The starting design is a 64-residue minibinder that lays two helices and their connecting loop against the strands and neighboring loops of small ribosomal subunit protein bS6 from Bifidobacterium longum. All structures and binding effects described here are inferred by computation, and none has been measured.

Target sequence: MMSAHKYELMFIADPELDERGLKKLTEQYLELVTKEGGSFDEPDYWGRRKLAYEIAGKTEGNYVVVKYTAEPATSDELDRVLNLNESVIRTKILRKG

Starting design: QRPMTRAEKEDQLAFLANMYGVMAAAQEAERKGLPEDGPNIKLSPETVEQILEMMARLERELAQ

Here is the predicted structure of the unmutated complex.
Amino acid sequence: MMSAHKYELMFIADPELDERGLKKLTEQYLELVTKEGGSFDEPDYWGRRKLAYEIAGKTEGNYVVVKYTAEPATSDELDRVLNLNESVIRTKILRKG
Amino acid sequence: QRPMTRAEKEDQLAFLANMYGVMAAAQEAERKGLPEDGPNIKLSPETVEQILEMMARLERELAQ
């Protein structure tokens, strides 16, 4: 039996990615969700924002927020691969009630 | 799982503070009726509570 849960992915990406590149990167990672039978809402692209607190030497970043439904194992894999990508500065996935 | 290093905790705190700050600034501008360029920025009340709890936990750990 599939045990799907609701999650919210939040990440900051390299400010040098343009809008097309950011969307492509985001959609490629979300394929992990759909490949394993999950679903996602249309990503919220907050845009390139100045960081009040510097992260990894960056003073700006591209913010993305995505709500999705997936099995915990899928969500763990998504977290793992995002953390390996050099264009993704920081990632946080929250499990929702 | 291995514990987070101090540097990793500081980075995570900065990330959470930046997320909260961007959302808060957008909400303040909306409340004041100021024009905003770009998308509607919102986090659910549950997400805001989770962020604030994590920030408080990280702050306590970094103070040790």

On the binder's first helix, D11 pairs with target R90, F15 sits among target M10, I12, I55 and R90 through K92, and N18 hydrogen-bonds to the backbone of target A52 and Y53. Binder M19, V22 and M23 gather around target W46, joined by P39, I41 and L43 from the connecting loop. The second helix runs past target E8 and M10 and along the target's C-terminal stretch. Every swap is made in the binder, and each mutant is built on and compared with the incumbent, the best design so far.

The first mutant is E46T/Q50S, on the second helix. E46 rests on target K96 and hydrogen-bonds to the G97 backbone, while Q50 lies against target L94 and bonds to K96 and the R95 backbone. Under E46T/Q50S, predicted affinity hardly moves, and the starting design stays. The shorter side chains give up those bonds, but binder S44 now bonds to target E8, and binder L43 and T47 reach target M10. These gains may offset the losses.

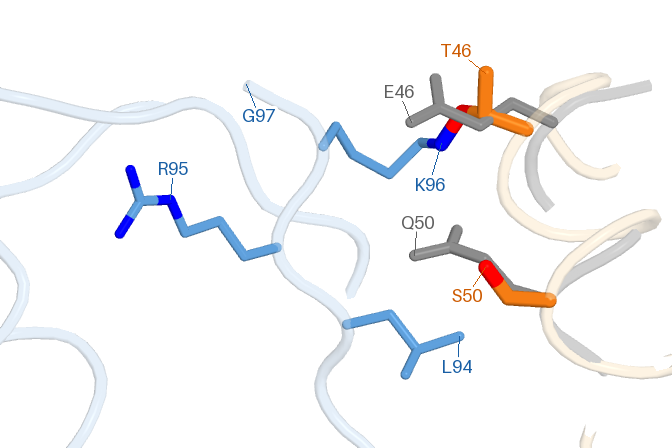
E46T/Q50S beside target L94, R95, K96 and G97, with old side chains gray, new ones orange and target residues blue. Each close-up shows one of several predicted models, with close polar atoms joined by dashes; the text goes by what most predictions agree on, which may be fewer bonds.

D11Y/N18M replaces the first helix's salt bridge partner for target R90 and the asparagine that bonds to the backbone of target A52 and Y53. When introduced, the pair is predicted to impair binding severely, and it is dropped. No reliable bound arrangement emerges. Tyrosine lacks the charge and methionine the amide, so either loss could be responsible.

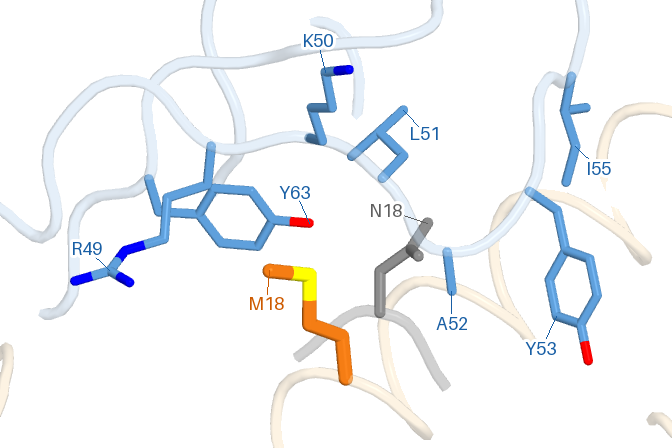
N18M beside target L51, A52, Y53 and Y63.

E46F changes the glutamate lying against target K96 and bonding to the G97 backbone. This change sharply decreases predicted affinity and is discarded. The binder can no longer be placed with confidence. Since threonine is tolerated here alongside Q50S, the bulky ring is a likelier cause than the missing glutamate.

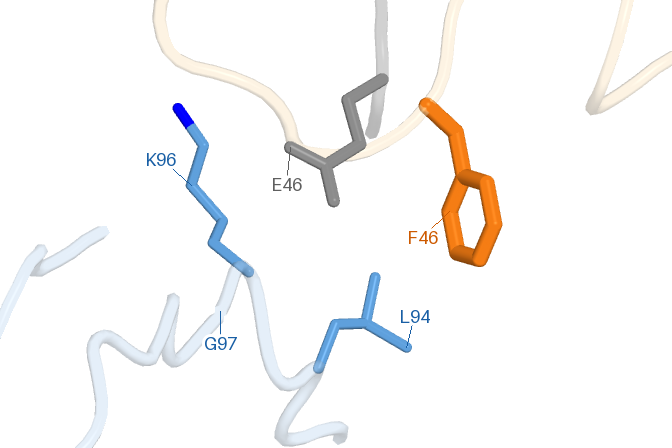
E46F near target L94, K96 and G97.

F15Q/D37E alters the ring seated between target M10, I12 and R90 through K92, plus a loop aspartate with no consistent partner. Following these swaps, modelled binding is greatly reduced, and the incumbent stands. The complex has no dependable geometry. Putting a polar amide in a largely nonpolar pocket is the probable cost, although D37E cannot be cleared.

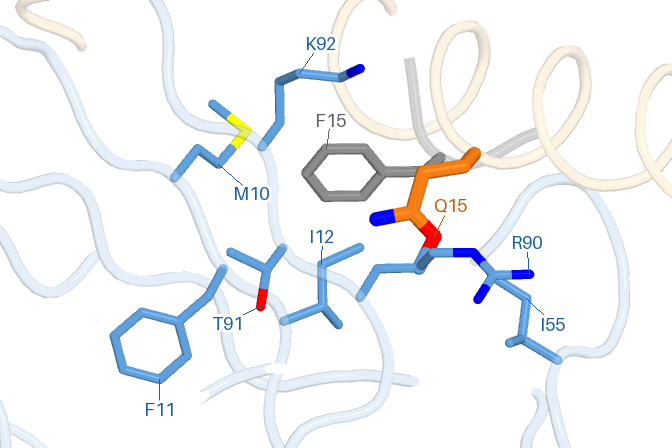
F15Q among target M10, I12, I55, R90 and K92.

I41F changes a loop residue that leans on target W46. Against bS6, it makes for a worse predicted binder and is set aside. The phenylalanine still meets W46, and its backbone adds a hydrogen bond to target D44, so the contacts alone do not explain the decline.

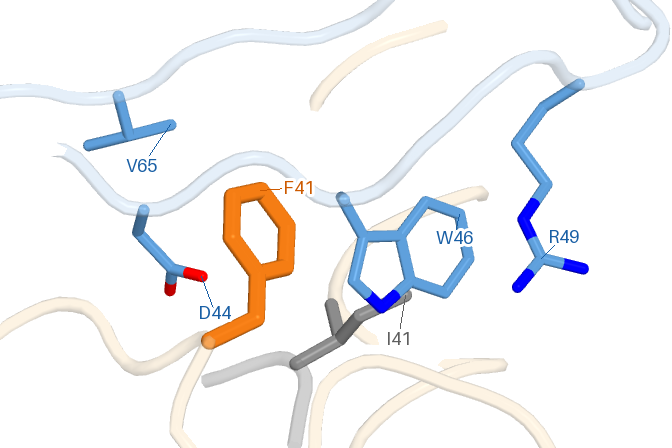
I41F with target D44, W46, R49 and V65.

A14H/G38N changes a first-helix alanine touching target Y53 and a loop glycine with no lasting contact. The computed effect is favorable for binding, and this mutant becomes the incumbent. H14 keeps the Y53 contact, and N38 hydrogen-bonds to the backbone of target Y45. Binder P39 leaves target W46, while the backbone of binder N40 bonds to it. A broader surface against Y53 or a better anchored loop could each account for the gain.

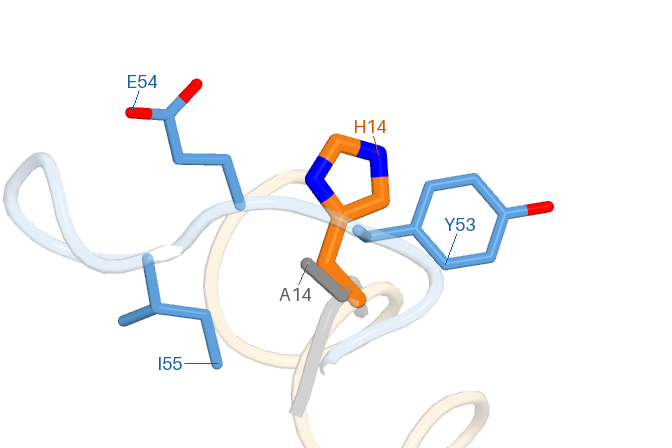
A14H beside target Y53, E54 and I55.

L43I reshapes a loop leucine that now sits against target W46 and V65. Under this swap, predicted affinity moves downward, so leucine stays. I43 makes no persistent contact. The backbone of binder K42 gains a bond to target D44, but binder N40 and E46 lose theirs to target W46 and G97. Branching closer to the backbone probably shifts the loop.

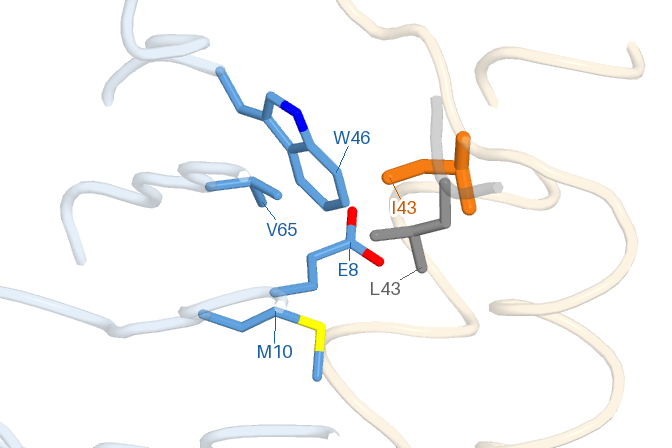
L43I near target E8, M10, W46 and V65.

F15Y/S44N adds a hydroxyl to the ring between target M10 and K92 and enlarges a loop serine that grazes target E8, K67 and K96. In this binder, the pair is expected to impair binding heavily, and neither swap is kept. Y15 bonds to the backbone of target M10 and K92, while N44 remains peripheral. Binder D11, N40 and L43 all lose contacts, suggesting that making room for the hydroxyl disturbs the wider fit, though S44N may contribute.

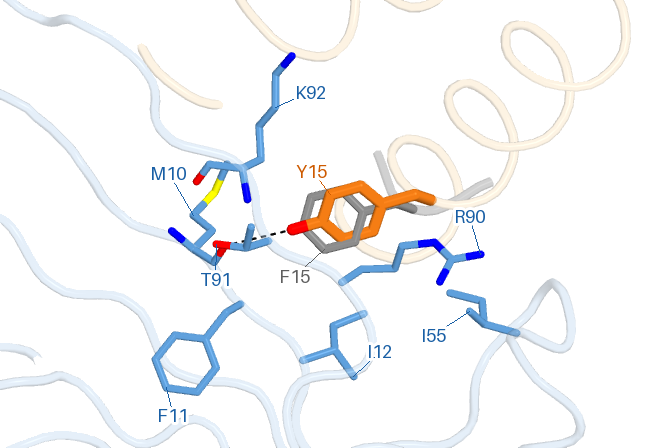
F15Y among target M10, F11, I12 and R90 through K92.

M54V shortens a second-helix residue lying on target K92 and L94. The change does not appreciably alter predicted affinity, and the incumbent keeps methionine. Valine has no regular contact with the target, which implies that this patch of packing contributes little.

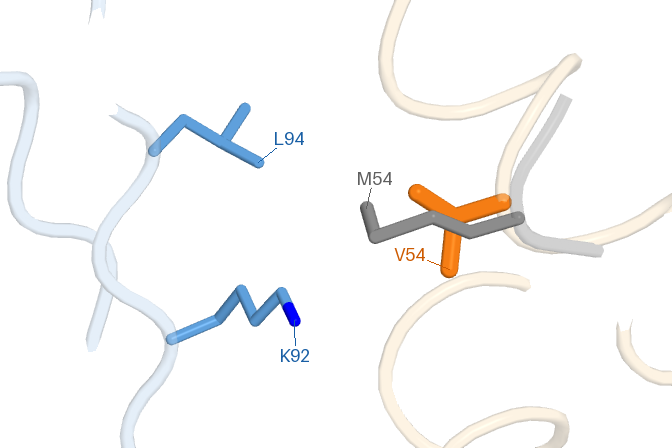
M54V opposite target K92 and L94.

I41F/I51V combines the loop swap beside target W46 with a trim of the second-helix residue on target M10. Following the pair, computed binding is much reduced, and both are left behind. F41 meets target W46 and R49, V51 only brushes target L94, and binder E46 lets go of target K96 and G97. A new salt bridge from binder E36 to target R49 apparently cannot compensate. Lost packing on M10 may compound the cost already seen with I41F.

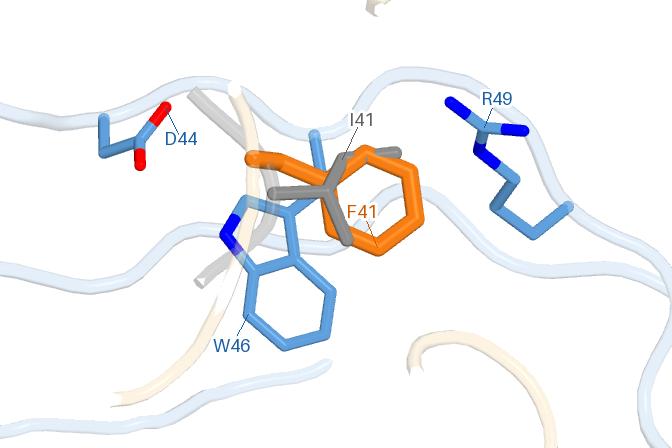
I41F beside target D44, W46 and R49.

D11E lengthens the acid that pairs with target R90. It makes for a better binder in the prediction and joins the incumbent. The salt bridge persists, while binder N18 gains contact with target Y63, binder L43 with target M10, and binder S44 with target E8. The extra reach may let the binder settle without breaking the charge pair.

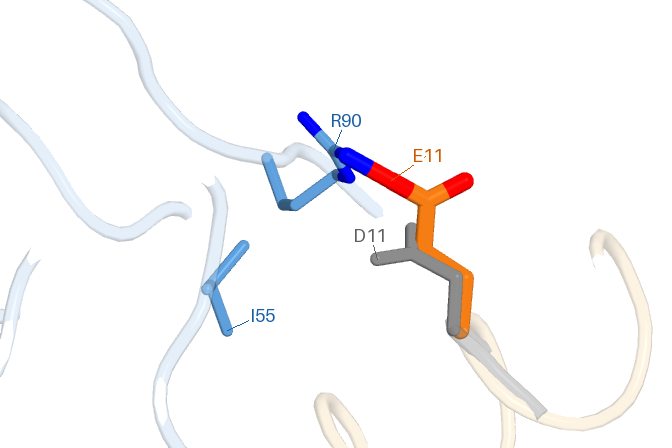
D11E near target I55 and R90.

K42V replaces a loop lysine that only skims target W46. The predicted effect is strongly unfavorable, and lysine is retained. Valine is just as marginal a contact, and binder T47 comes off target M10. That hardly explains so large a drop, though a branched residue might change the loop's preferred shape.

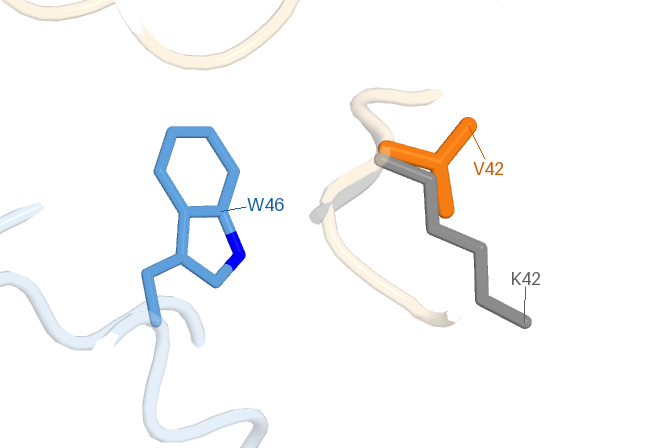
K42V near target W46.

N40L changes the loop residue that lies against target D44 and bonds through its backbone to target W46. Under N40L, modelled affinity falls steeply, and the swap is rejected. The backbone bond survives, but the D44 contact goes, and binder F15, N18 and M19 each lose some packing. A nonpolar side chain probably suits this acidic edge poorly.

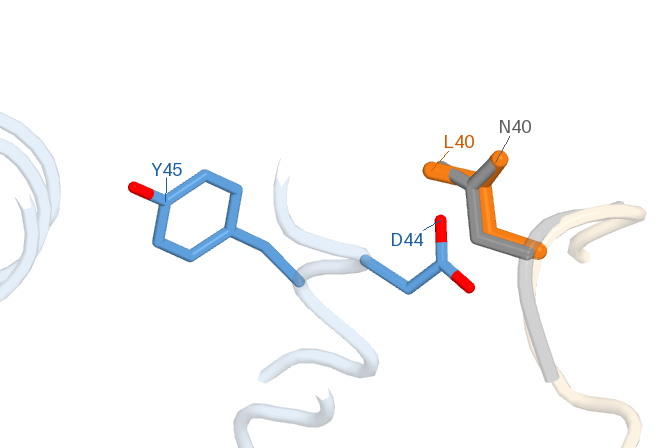
N40L beside target D44 and Y45.

I41T puts a small polar residue in place of the isoleucine on target W46. Once introduced, it impairs predicted binding, leaving the incumbent unchanged. T41 still touches W46 and bonds to target R49, while binder N18 loses target Y63. With both phenylalanine and threonine faring worse, isoleucine's size and nonpolar shape seem to matter more than an added hydrogen bond.

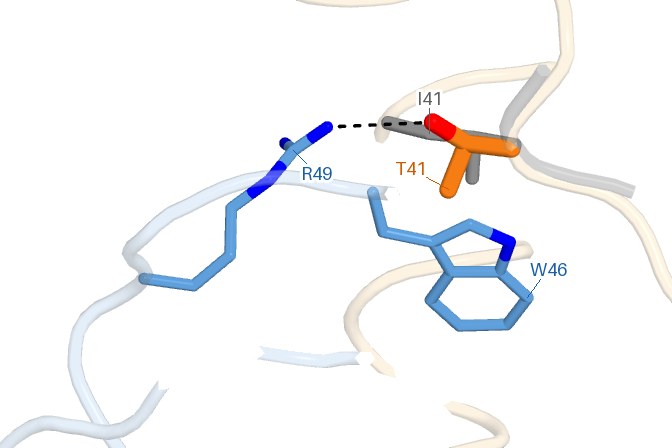
I41T with target W46 and R49.

E11Y exchanges the acid paired with target R90 for an aromatic ring. The change greatly decreases computed affinity, so glutamate remains. Y11 lies against target I55 and R90 and bonds to the I89 backbone, but the salt bridge disappears and binder F15 loses target F11. The ring may unsettle the neighboring pocket as well as removing a useful charge.

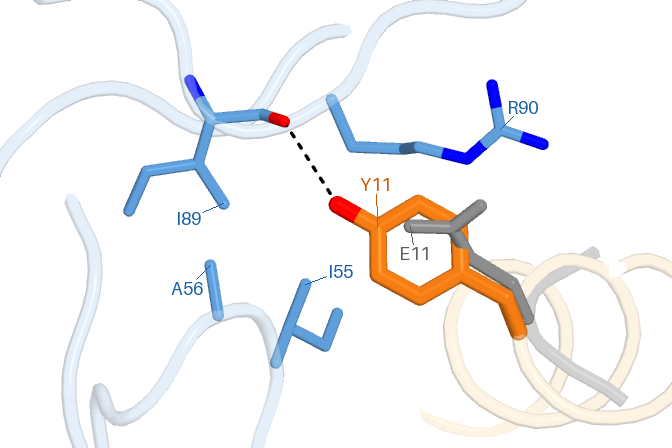
E11Y among target I55, A56, I89 and R90.

M23W enlarges a first-helix residue resting on target W46. Following this swap, predicted binding is enhanced, and the mutant takes over as incumbent. W23 itself has only a glancing contact with W46. Binder H14 gains a bond to the backbone of target E54, while binder E11 loses its salt bridge to target R90. The contacts give no clear explanation, and the benefit may come indirectly from how the helix sits.

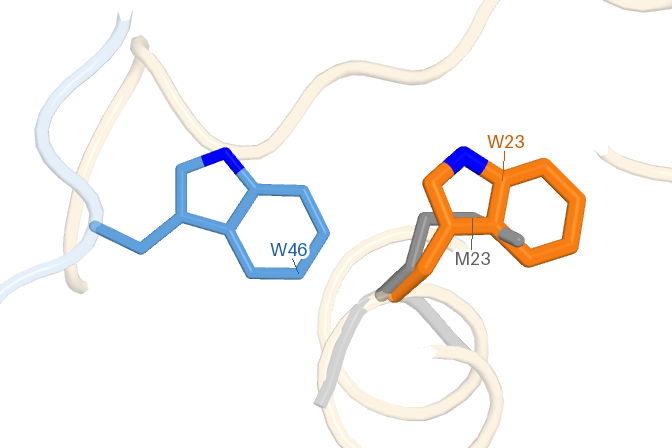
M23W near target W46.

Q12Y/N18K changes a glutamine at the fringe of target R90 and K92, and the asparagine that nestles among target L51, Y53 and Y63 while bonding to the A52 and Y53 backbone. The pair makes for a far worse predicted binder and is not carried forward. No trustworthy placement results. As with N18M, loss of the amide is a plausible cause, but neither swap at position 18 is tested alone.

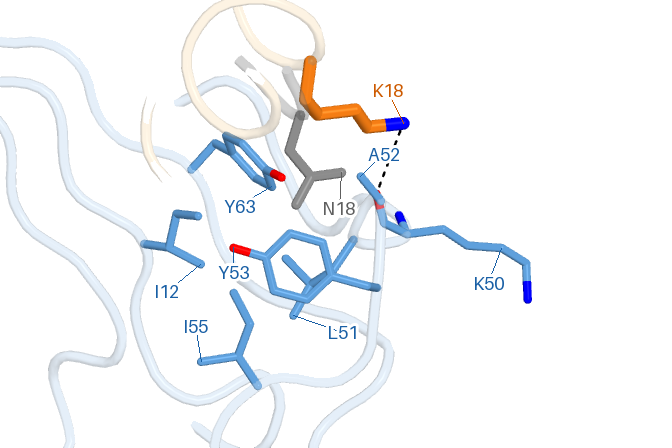
N18K beside target L51, A52, Y53 and Y63.

N40R brings a positive charge to the loop position that touches target D44 and bonds to target W46. The computed effect is roughly neutral, and asparagine stays. R40 keeps the backbone bond, forms a salt bridge with D44 and bonds to the backbone of target E42 and P43, while binder N38 loses its packing against target W46. The cost of ordering and desolvating a long side chain may cancel the gains.

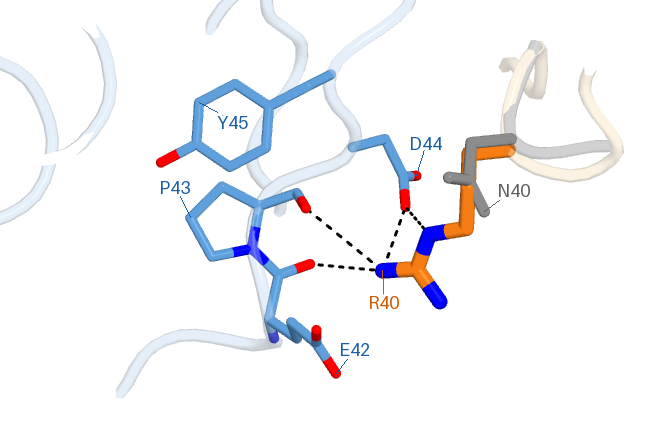
N40R with target E42, P43, D44 and Y45.

The best design overall carries D11E/A14H/M23W/G38N. It is predicted to bind far better than the start, with a confidently modelled interface.

Final design: QRPMTRAEKEEQLHFLANMYGVWAAAQEAERKGLPEDNPNIKLSPETVEQILEMMARLERELAQ

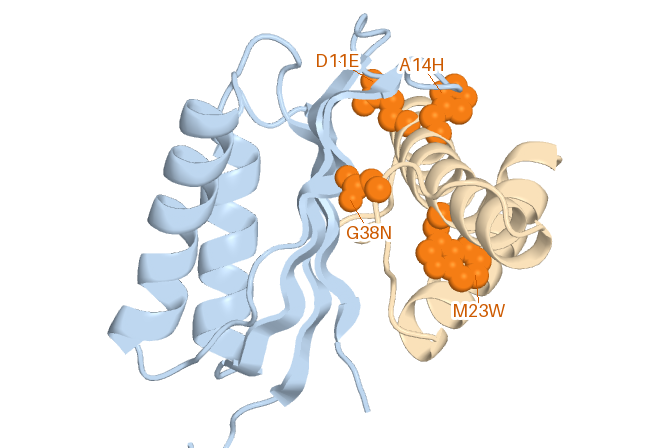
The final complex, with the target pale blue, the binder pale orange and the side chains of D11E/A14H/M23W/G38N as orange spheres.

The predictions favor a nonpolar center over target M10, I12 and W46, edged with hydrogen bonds to the target's backbone. On the binder's first helix, that means keeping F15 in its pocket and N18 against the target loop around Y53, although the evidence for both comes from paired swaps. Binder M19 and V22 fill out this center but are untested. Glutamate is preferred at position 11, even though its salt bridge does not last, and tryptophan at 23. H14 and N38 are favored as a pair.

The binder's loop is sensitive even where it scarcely meets the target. It fares best with isoleucine at 41, lysine at 42, leucine at 43 and a polar residue, asparagine or arginine, at 40. The second helix tolerates smaller side chains at 46, 50 and 54, while I51 is probably worth keeping on target M10. The predictions argue against tyrosine at 11, phenylalanine at 41 or 46, polar groups at 15 or 41, leucine at 40 and beta-branching at 42 or 43. An added hydrogen bond or salt bridge does not by itself promise better predicted binding, especially when existing packing is lost in exchange.